# Supplementary Note: Computed Mutations in a Nanobody Interface with a Bacterial Se/S Carrier-like Domain

## The target and its site

The target was a bacterial protein annotated as a putative Se/S carrier protein-like domain-containing protein; the sequence may be one domain of it. The binder was a nanobody. No design described here was ever made or assayed: structures and binding effects alike are computed predictions. Residues are numbered sequentially along each chain.

Target sequence: MSCPTELLFTFRSSHDALKFARDSHNAGYKHEIVPTPRAVASECGFAILIHESENESIYEFAKTKDFRFEKIYRVFFDKGAKIYECCN

Starting nanobody, the first parent sequence: QVQLVESGGGPVEAGGSLRLSCAASGRTSSTVAMAWFRQAPGKEREFLSVLNLRIDRTSIADSVKGRFTMSRDPAKITVYLQMNGLKPEDTAVYYCAAARRFLDGGKLEESSVNDWGQGTQVTVSS

This is the structural model for those sequences.
Amino acid sequence: MSCPTELLFTFRSSHDALKFARDSHNAGYKHEIVPTPRAVASECGFAILIHESENESIYEFAKTKDFRFEKIYRVFFDKGAKIYECCN
Amino acid sequence: QVQLVESGGGPVEAGGSLRLSCAASGRTSSTVAMAWFRQAPGKEREFLSVLNLRIDRTSIADSVKGRFTMSRDPAKITVYLQMNGLKPEDTAVYYCAAARRFLDGGKLEESSVNDWGQGTQVTVSS
Repeated sequence: MSCPTELLFTFRSSHDALKFARDSHNAGYKHEIVPTPRAVASECGFAILIHESENESIYEFAKTKDFRFEKIYRVFFDKGAKIYECCN
Repeated sequence: QVQLVESGGGPVEAGGSLRLSCAASGRTSSTVAMAWFRQAPGKEREFLSVLNLRIDRTSIADSVKGRFTMSRDPAKITVYLQMNGLKPEDTAVYYCAAARRFLDGGKLEESSVNDWGQGTQVTVSS
């Protein structure tokens, strides 16, 4: 049994992040807009967090919609520490 | 897969300095951390330093703090380990490591390493 994970999508601009959030909402994906974690970017900005139960479908959705995201991270806890694993 | 090539090792007198280099090539787009480890004869591999490539933040082991520093070439995926004040106990094979994950604010666990270099020998004579 795998640990629960979330996908964190990062973007080069706030415009791209907000577009992704809106399109995800309209497509029925549960998501959360969060400040981009300091561990993955030096600049302030927004990232989109997607719950694990939607991982496979949202990944294909993101690819087929030609979104301009920068990086995708699997985010999970291991031994009490938060891990960021780059997927692309 | 990522290929890592270390260079800069060799013999050096105690008190001297060396600068190790590690160049990464291949499928590096998912590499988010690079690190240095070393293994002295008969000992377990020891973490020395890690660089978070996304935010250019380094962490260095207490055992070498003040003597070793890690840096990178901003134009390419190449990292360096500057070693000053070398002692005979620094004699070891030094390994470059690359990982697709990092621990927020921490060291890089050996089990998290995805790719290892072949290592470069550093021999410090008295």

The modelled site combined target strand residues Lys71 to Phe76 and Ala81 to Cys86 with loop residues Arg38 to Ser42, Lys79, Cys87 and Asn88. In the starting model, binder CDR3 residues Arg100, Phe102 and Asp104 formed backbone-to-backbone hydrogen bonds with target Cys86, Tyr84 and Lys82. Binder Arg101 formed a salt bridge with target Glu85. CDR2 covered the loop around target Val40, and CDR1 lay near target Lys71 and Cys86.

## CDR2 position 54 and its partners

Probably, Arg54→Leu with Phe102→Trp left the binder binding the target less tightly than the parent sequence, which was retained. In CDR2, Arg54 had formed a salt bridge with target Glu70 and a hydrogen bond to Tyr73; Leu54 kept only nonpolar contact with Val40 and Tyr73. In CDR3, Trp102 kept the backbone bond to Tyr84 but lost Phe102's packing. The uncharged leucine could not replace the salt bridge, which may have contributed.

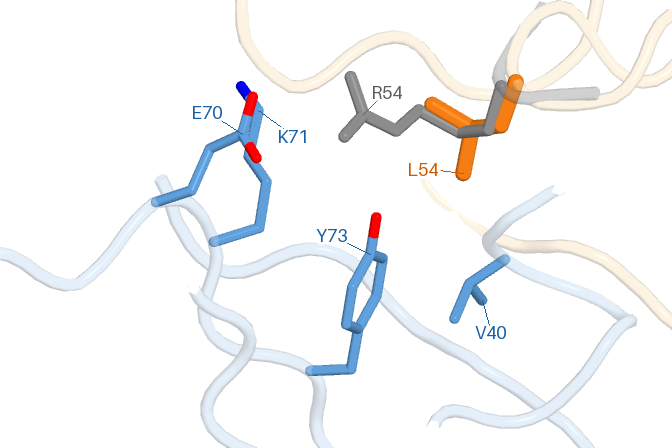
Arg54→Leu in the nanobody, with the old side chain in gray, the new one in orange and target residues Val40, Glu70, Lys71 and Tyr73 in blue. The close-ups each come from a single predicted structure, whose polar contacts are dashed; the text counts only contacts that most of the models share.

With Arg54→Lys and Leu103→Trp, this mutant was predicted to grip the target worse, and the parent sequence stood. Lys54 kept the salt bridge with target Glu70 and the contact with Val40, but lost the hydrogen bond to Tyr73 and the packing on Lys71. In CDR3, Trp103 still packed on target Ala81 and Ile83, as Leu103 had. Nearby, binder Ile55 lost its contact with Val40. Positive charge alone apparently did not reproduce arginine's role.

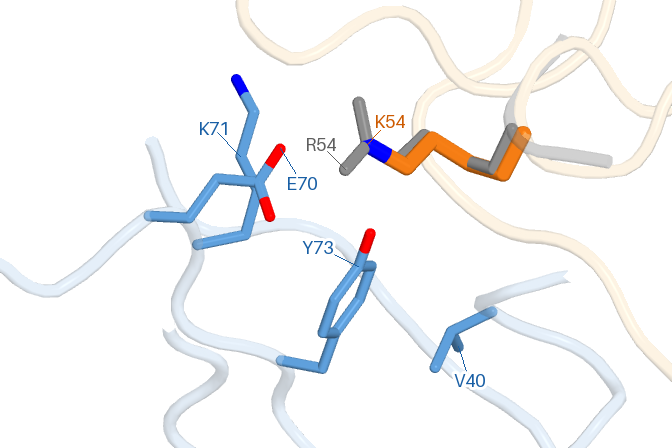
Arg54→Lys near target residues Val40, Glu70, Lys71 and Tyr73.

Note on Ser30→Ala with Arg54→Tyr: predicted binding went down sharply, so neither mutation was kept. Ser30, in CDR1, had packed on target Cys86, while Arg54 had made its charged and polar contacts in CDR2. The model gave no reliable placement for the mutant, so its new contacts cannot be read. Tyrosine's lack of positive charge would have cost the link to Glu70, although the alanine may also have mattered.

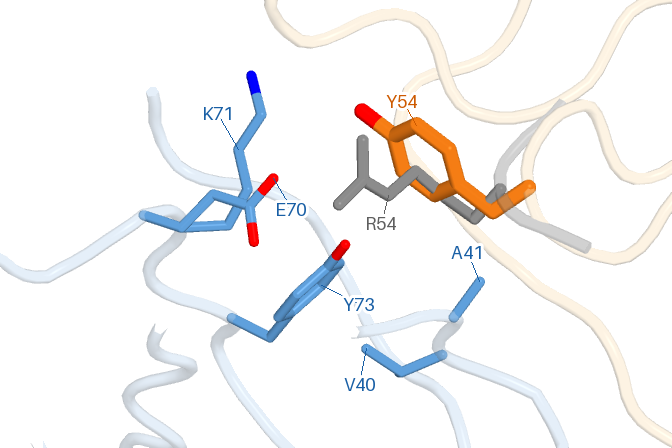
Arg54→Tyr near target residues Val40, Ala41, Glu70, Lys71 and Tyr73.

## The CDR3 tip against the target strand

Binding-wise, the Arg101→Gln, Phe102→Ile mutant was predicted to be badly impaired relative to the unchanged parent sequence. Gln101 still packed on target Ile83 and Glu85, but an uncharged side chain could not keep the salt bridge with Glu85. Ile102 kept the backbone bond to Tyr84 while losing Phe102's packing on Ala39, Val40 and Tyr84. Binder Arg54, Ile55 and Leu103 each lost a packing contact too. The lost charge pair probably contributed, but the two mutations were not separated.

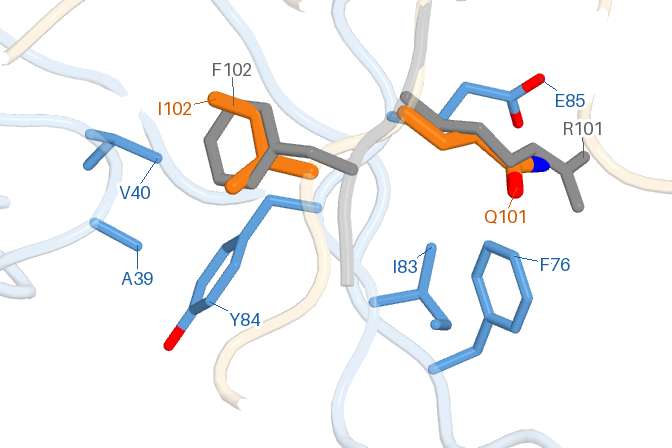
Arg101→Gln and Phe102→Ile near target residues Ala39, Val40, Phe76, Ile83, Tyr84 and Glu85.

Probably, Ile55→Thr with Asp104→His left the binder binding the target less tightly, and the parent sequence was retained. CDR2 Ile55 had packed on target Ala39, Val40 and Ala41; Thr55 reached only Ala41. In CDR3, His104 lost the backbone bond to Lys82. Contacts from Arg54, Phe102 and Leu103 also thinned. Threonine is smaller and more polar than isoleucine, a plausible reason for the weaker packing on this nonpolar loop.

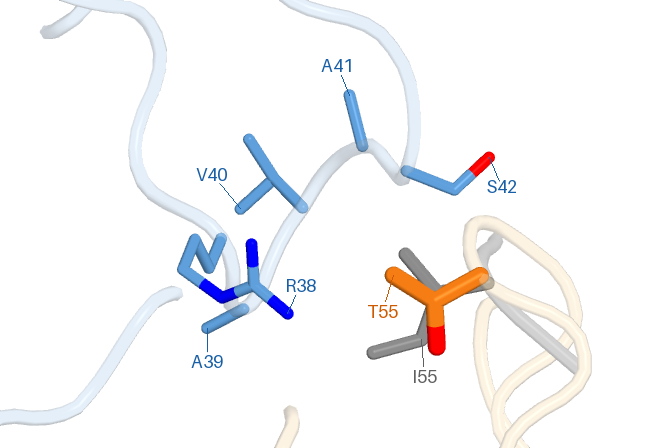
Ile55→Thr near target residues Arg38, Ala39, Val40, Ala41 and Ser42.

With Ser30→His and Phe102→Tyr, this mutant was predicted to grip the target far worse, leaving the parent sequence in place. Ser30 had packed on target Cys86 from CDR1. Phe102 had packed on Ala39, Val40 and Tyr84 from CDR3, alongside its backbone bond to Tyr84. No dependable arrangement emerged for either replacement, so the contacts offer no explanation and the pair cannot be divided.

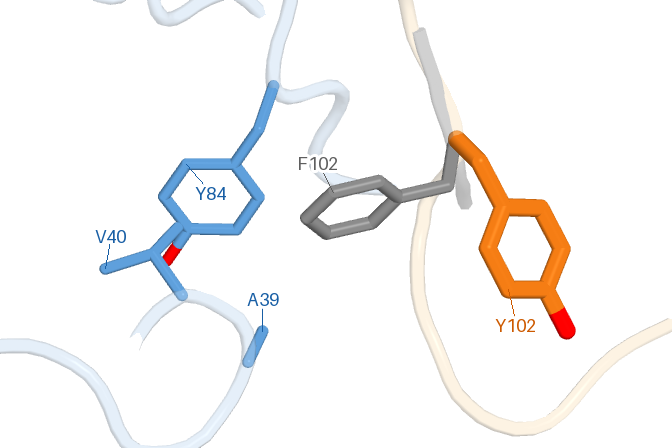
Phe102→Tyr, laid onto the earlier design's pose, near target residues Ala39, Val40 and Tyr84.

Note on Phe102→Trp with Leu103→Ser: predicted binding went up, and both mutations were carried forward into a new parent sequence. Trp102 kept the backbone bond to target Tyr84 but not Phe102's packing. Ser103 made only slight contact with Ala81, Lys82 and Ile83, where Leu103 had packed on Ala81 and Ile83. Arg54 lost its salt bridge with Glu70 and its packing on Lys71, and Ile55 lost contact with Val40. The listed contacts therefore do not explain the gain, nor show which mutation produced it.

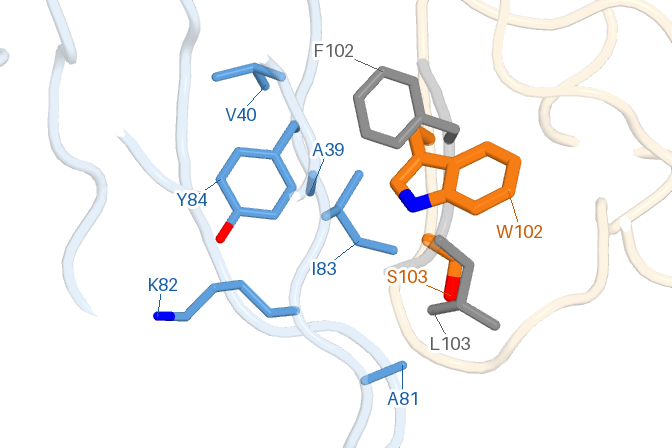
Phe102→Trp and Leu103→Ser near target residues Ala39, Val40, Ala81, Lys82, Ile83 and Tyr84.

## CDR2 and Asp104 in the Trp102/Ser103 background

Binding-wise, the Arg54→Leu, Asp104→Val mutant was predicted to be severely impaired against the new parent sequence, which was kept. In this background, Arg54 packed on target Val40 and bonded to Tyr73, but sat near the like-charged Lys71. CDR3 Asp104 made a backbone bond to Lys82 and packed on it. The mutant had no trustworthy pose. Valine removed a negative charge beside a lysine, one possible reason for the loss.

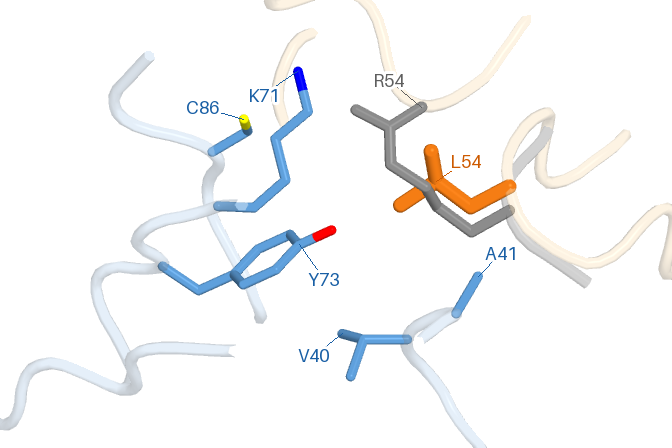
Arg54→Leu near target residues Val40, Ala41, Lys71, Tyr73 and Cys86.

Probably, Ile55→Thr with Asp104→Val left the binder binding the target much less tightly, so the parent sequence did not change. Ile55 had packed on target Ala39 and Ala41 from CDR2, and Asp104 had bonded to and packed on Lys82 from CDR3. The mutant's contacts could not be placed with confidence. Loss of Asp104's charge beside Lys82 may again have hurt, though the smaller, more polar Thr55 remains a confounding change.

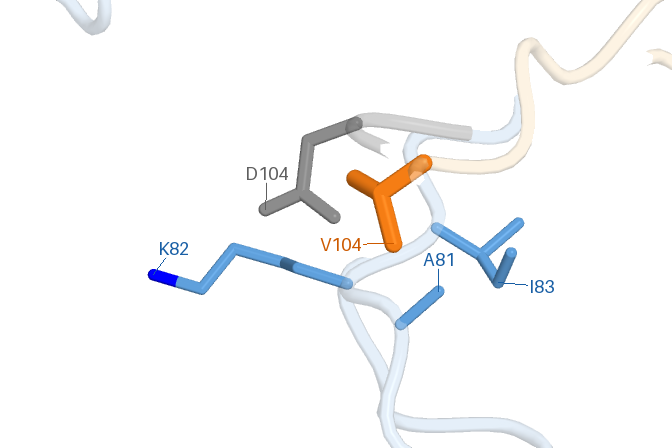
Asp104→Val, laid onto the earlier design's pose, near target residues Ala81, Lys82 and Ile83.

## CDR1 near target Lys71 and Asn88

With Ser29→Asp and Ser30→Gly, this mutant was predicted to grip the target worse, and the parent sequence remained. Both positions lie in CDR1. Asp29 kept the backbone hydrogen bond to target Lys71, but lost Ser29's side-chain bond to the backbone of Asn88. Gly30 made only faint contact where Ser30 had packed on Cys86, and Val32 lost its packing there as well. Glycine has no side chain to pack, which probably weakened this patch.

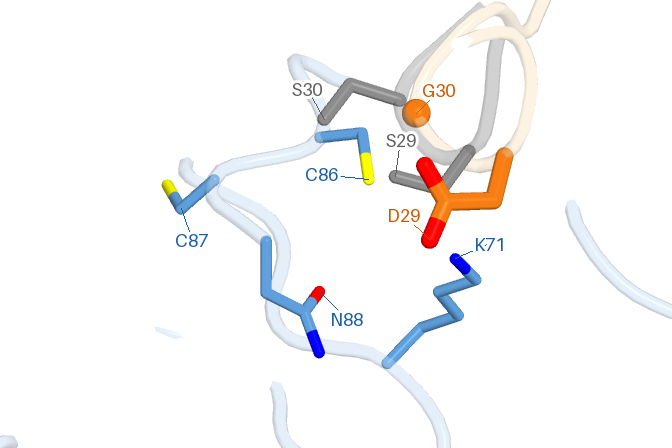
Ser29→Asp and Ser30→Gly near target residues Lys71, Cys86, Cys87 and Asn88.

Note on Ser29→Phe with Arg101→Met: predicted binding went down sharply, and the parent sequence was retained. Ser29 had bonded to target Lys71 and Asn88. CDR3 Arg101 had packed on Phe76, Ile83 and Glu85 and formed a salt bridge with Glu85, despite the like charge of nearby Arg74. The mutant's pose was too uncertain to interpret. Methionine could not maintain the salt bridge, but the bulkier Phe29 could also have been harmful.

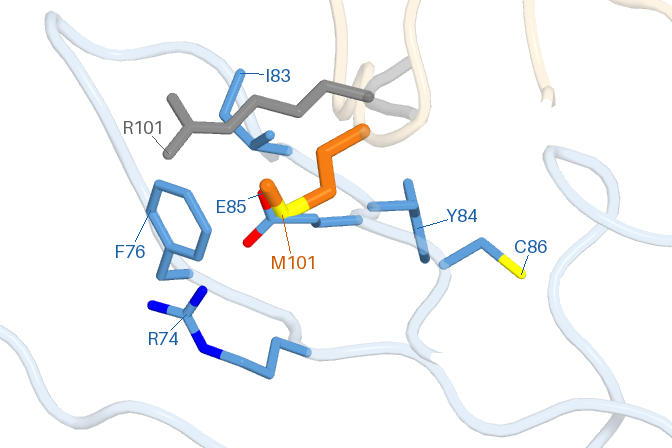
Arg101→Met, laid onto the earlier design's pose, near target residues Arg74, Phe76, Ile83, Tyr84, Glu85 and Cys86.

Binding-wise, the Ser30→Gly, Ser103→Arg mutant was predicted to be severely impaired, and the parent sequence stood. Ser30 had packed on target Cys86, while Ser103 had only light contact with Ala81, Lys82 and Ile83. No credible new interface was available. Arg103 introduced a large positive side chain near Lys82, so charge repulsion is one possible cause; the loss of Ser30's side chain is another.

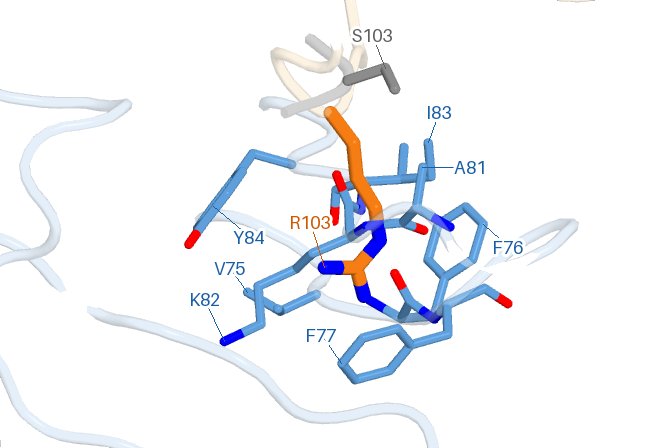
Ser103→Arg, laid onto the earlier design's pose, near target residues Val75, Phe76, Phe77, Ala81, Lys82, Ile83 and Tyr84.

## CDR3 anchors and their CDR1 neighbours

Probably, Arg100→Ile with Asp104→Asn left the binder binding the target much less tightly than the retained parent sequence. Both CDR3 residues had made backbone-to-backbone bonds, Arg100 with target Cys86 and Asp104 with Lys82. The mutant's placement was unreliable, so the fate of those bonds is unknown. Asparagine is close to aspartate in size but uncharged, so the missing negative charge near Lys82 may have mattered.

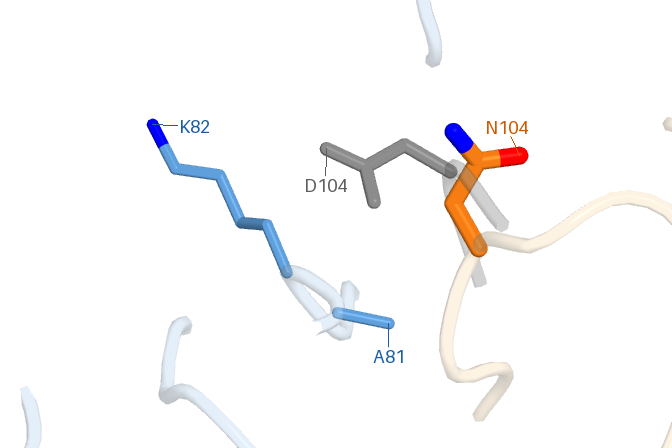
Asp104→Asn, laid onto the earlier design's pose, near target residues Ala81 and Lys82.

With Ser29→Thr and Arg101→Lys, this mutant was predicted to grip the target far worse, and the parent sequence was unchanged. Ser29 had bonded to target Lys71 and Asn88; Arg101 had paired with Glu85 and packed on Phe76 and Ile83. Threonine retained a hydroxyl and lysine a positive charge, yet no convincing pose resulted. The contacts do not explain why such conservative changes scored poorly together.

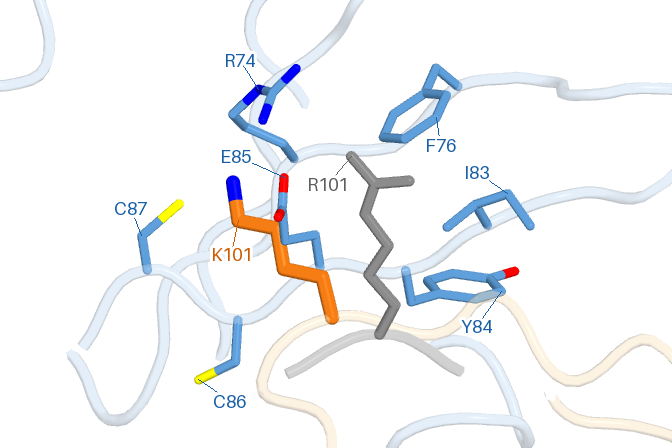
Arg101→Lys, laid onto the earlier design's pose, near target residues Arg74, Phe76, Ile83, Tyr84, Glu85, Cys86 and Cys87.

Note on Ser29→His with Asp104→Tyr: predicted binding went down sharply, so neither mutation entered the parent sequence. In CDR1, Ser29 had bonded to target Lys71 and Asn88; in CDR3, Asp104 had bonded to and packed on Lys82. Their replacements had no dependable positions. Tyr104 was larger and lacked aspartate's charge, either of which may have been unfavorable beside Lys82, but His29 prevents a firm assignment.

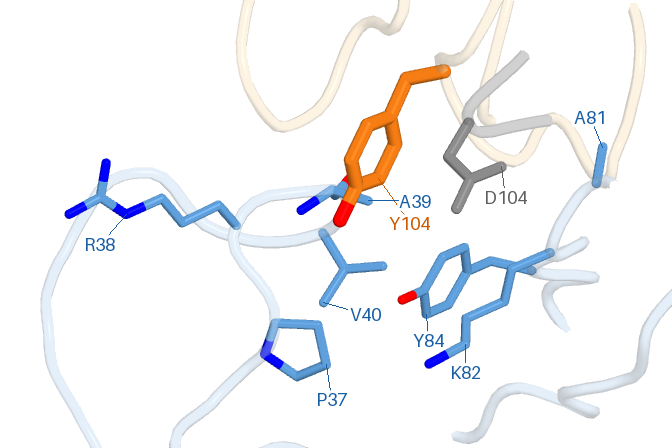
Asp104→Tyr, laid onto the earlier design's pose, near target residues Pro37, Arg38, Ala39, Val40, Ala81, Lys82 and Tyr84.

## CDR3 tip and CDR2 together

Binding-wise, the Trp102→Arg, Ser103→Tyr mutant was predicted to be severely impaired, leaving the parent sequence in place. Trp102 had made a backbone bond to target Tyr84, and Ser103 had lightly touched Ala81, Lys82 and Ile83. The new side chains could not be located reliably. Arg102 replaced an aromatic group with a charged one while Tyr103 added bulk; either change could have contributed.

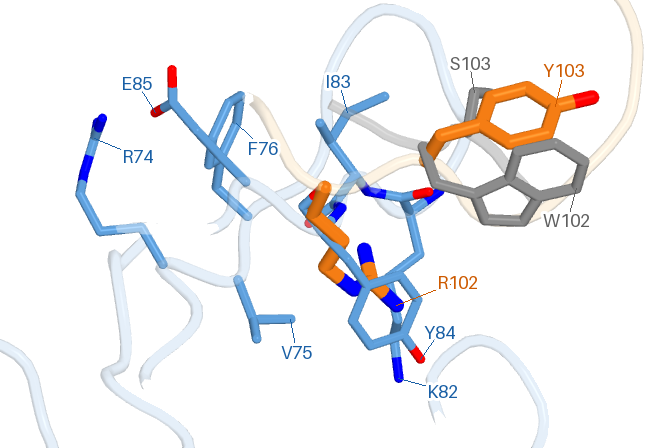
Trp102→Arg and Ser103→Tyr, laid onto the earlier design's pose, near target residues Arg74, Val75, Phe76, Lys82, Ile83, Tyr84 and Glu85.

Probably, Arg54→Glu with Ser103→Trp left the binder binding the target much less tightly, and the parent sequence was kept. Arg54 had packed on target Val40 and bonded to Tyr73 while lying near like-charged Lys71. Glu54 reversed that charge, which might have been expected to suit Lys71, but no reliable pose showed such a pairing. Trp103 was also far larger than Ser103, and its added bulk may have been costly.

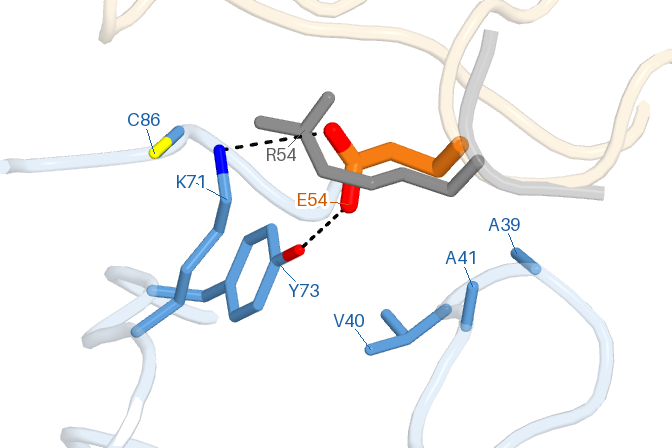
Arg54→Glu near target residues Ala39, Val40, Ala41, Lys71, Tyr73 and Cys86.

With Arg54→Leu and Ala99→Ser, this mutant was predicted to grip the target better, and both mutations were carried forward. Leu54 packed on target Val40 and Tyr73, giving up Arg54's hydrogen bond to Tyr73 but also its like charge near Lys71. Removing that repulsion may have helped. In CDR3, neither Ala99 nor Ser99 had a steady target contact, and binder Ile55 gained packing on Ser42. The contribution of Ser99 remains unresolved.

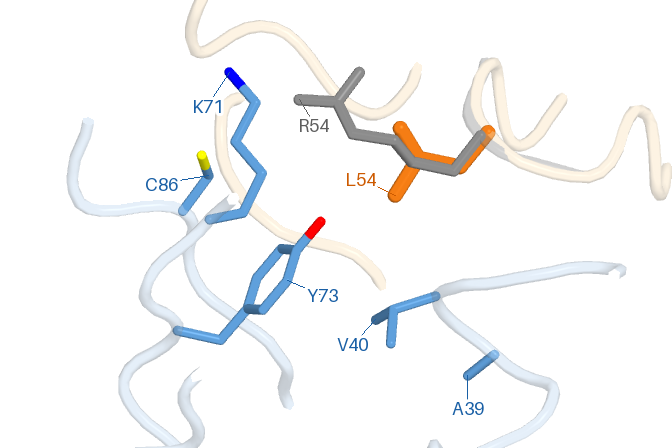
Arg54→Leu near target residues Ala39, Val40, Lys71, Tyr73 and Cys86.

The best design overall was this last parent sequence, carrying Leu54, Ser99, Trp102 and Ser103. It was predicted to bind far better than the starting nanobody, with moderate confidence in its modelled interface.

Final nanobody: QVQLVESGGGPVEAGGSLRLSCAASGRTSSTVAMAWFRQAPGKEREFLSVLNLLIDRTSIADSVKGRFTMSRDPAKITVYLQMNGLKPEDTAVYYCAASRRWSDGGKLEESSVNDWGQGTQVTVSS

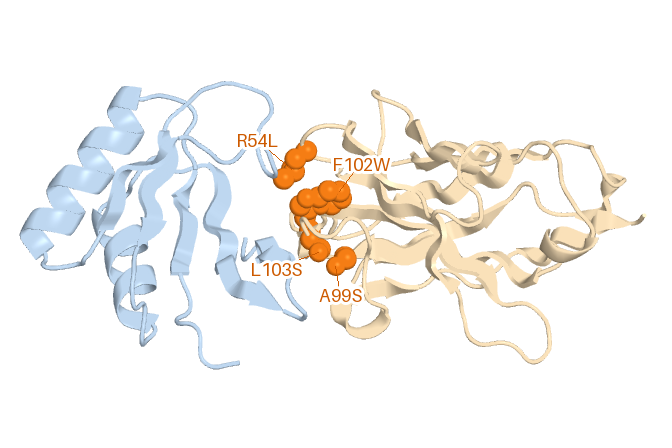
The whole final complex, with the target in pale blue, the binder in pale orange and the side chains that differ from the start shown as orange spheres.

## What this target wants from a binder

The predictions favor a CDR3 whose backbone bonds to target Lys82, Tyr84 and Cys86, with Arg101 paired to Glu85. Every replacement tried at Arg101, including lysine, accompanied a large predicted loss. Asp104 also appears worth keeping near Lys82: histidine, valine, asparagine and tyrosine all appeared in weaker mutants. Each change had a partner, so these remain cautious lessons.

At position 102, tryptophan was favored alongside Ser103, but not when paired with Leu54 in the starting background. At position 103, small serine was the favored choice; arginine, tyrosine and tryptophan all appeared in losing combinations.

In CDR2, the predictions favor nonpolar Ile55 against target Ala39, Ala41 and Ser42. Position 54 depends on context: arginine suited the starting interface with Glu70, whereas leucine suited the later one beside Val40 and Tyr73, when joined by Ser99. In CDR1, small serines at 29 and 30 were favored near Lys71, Cys86 and Asn88. The main things to avoid are extra positive charge near Lys82, loss of the Arg101 charge pair, and bulk at position 103.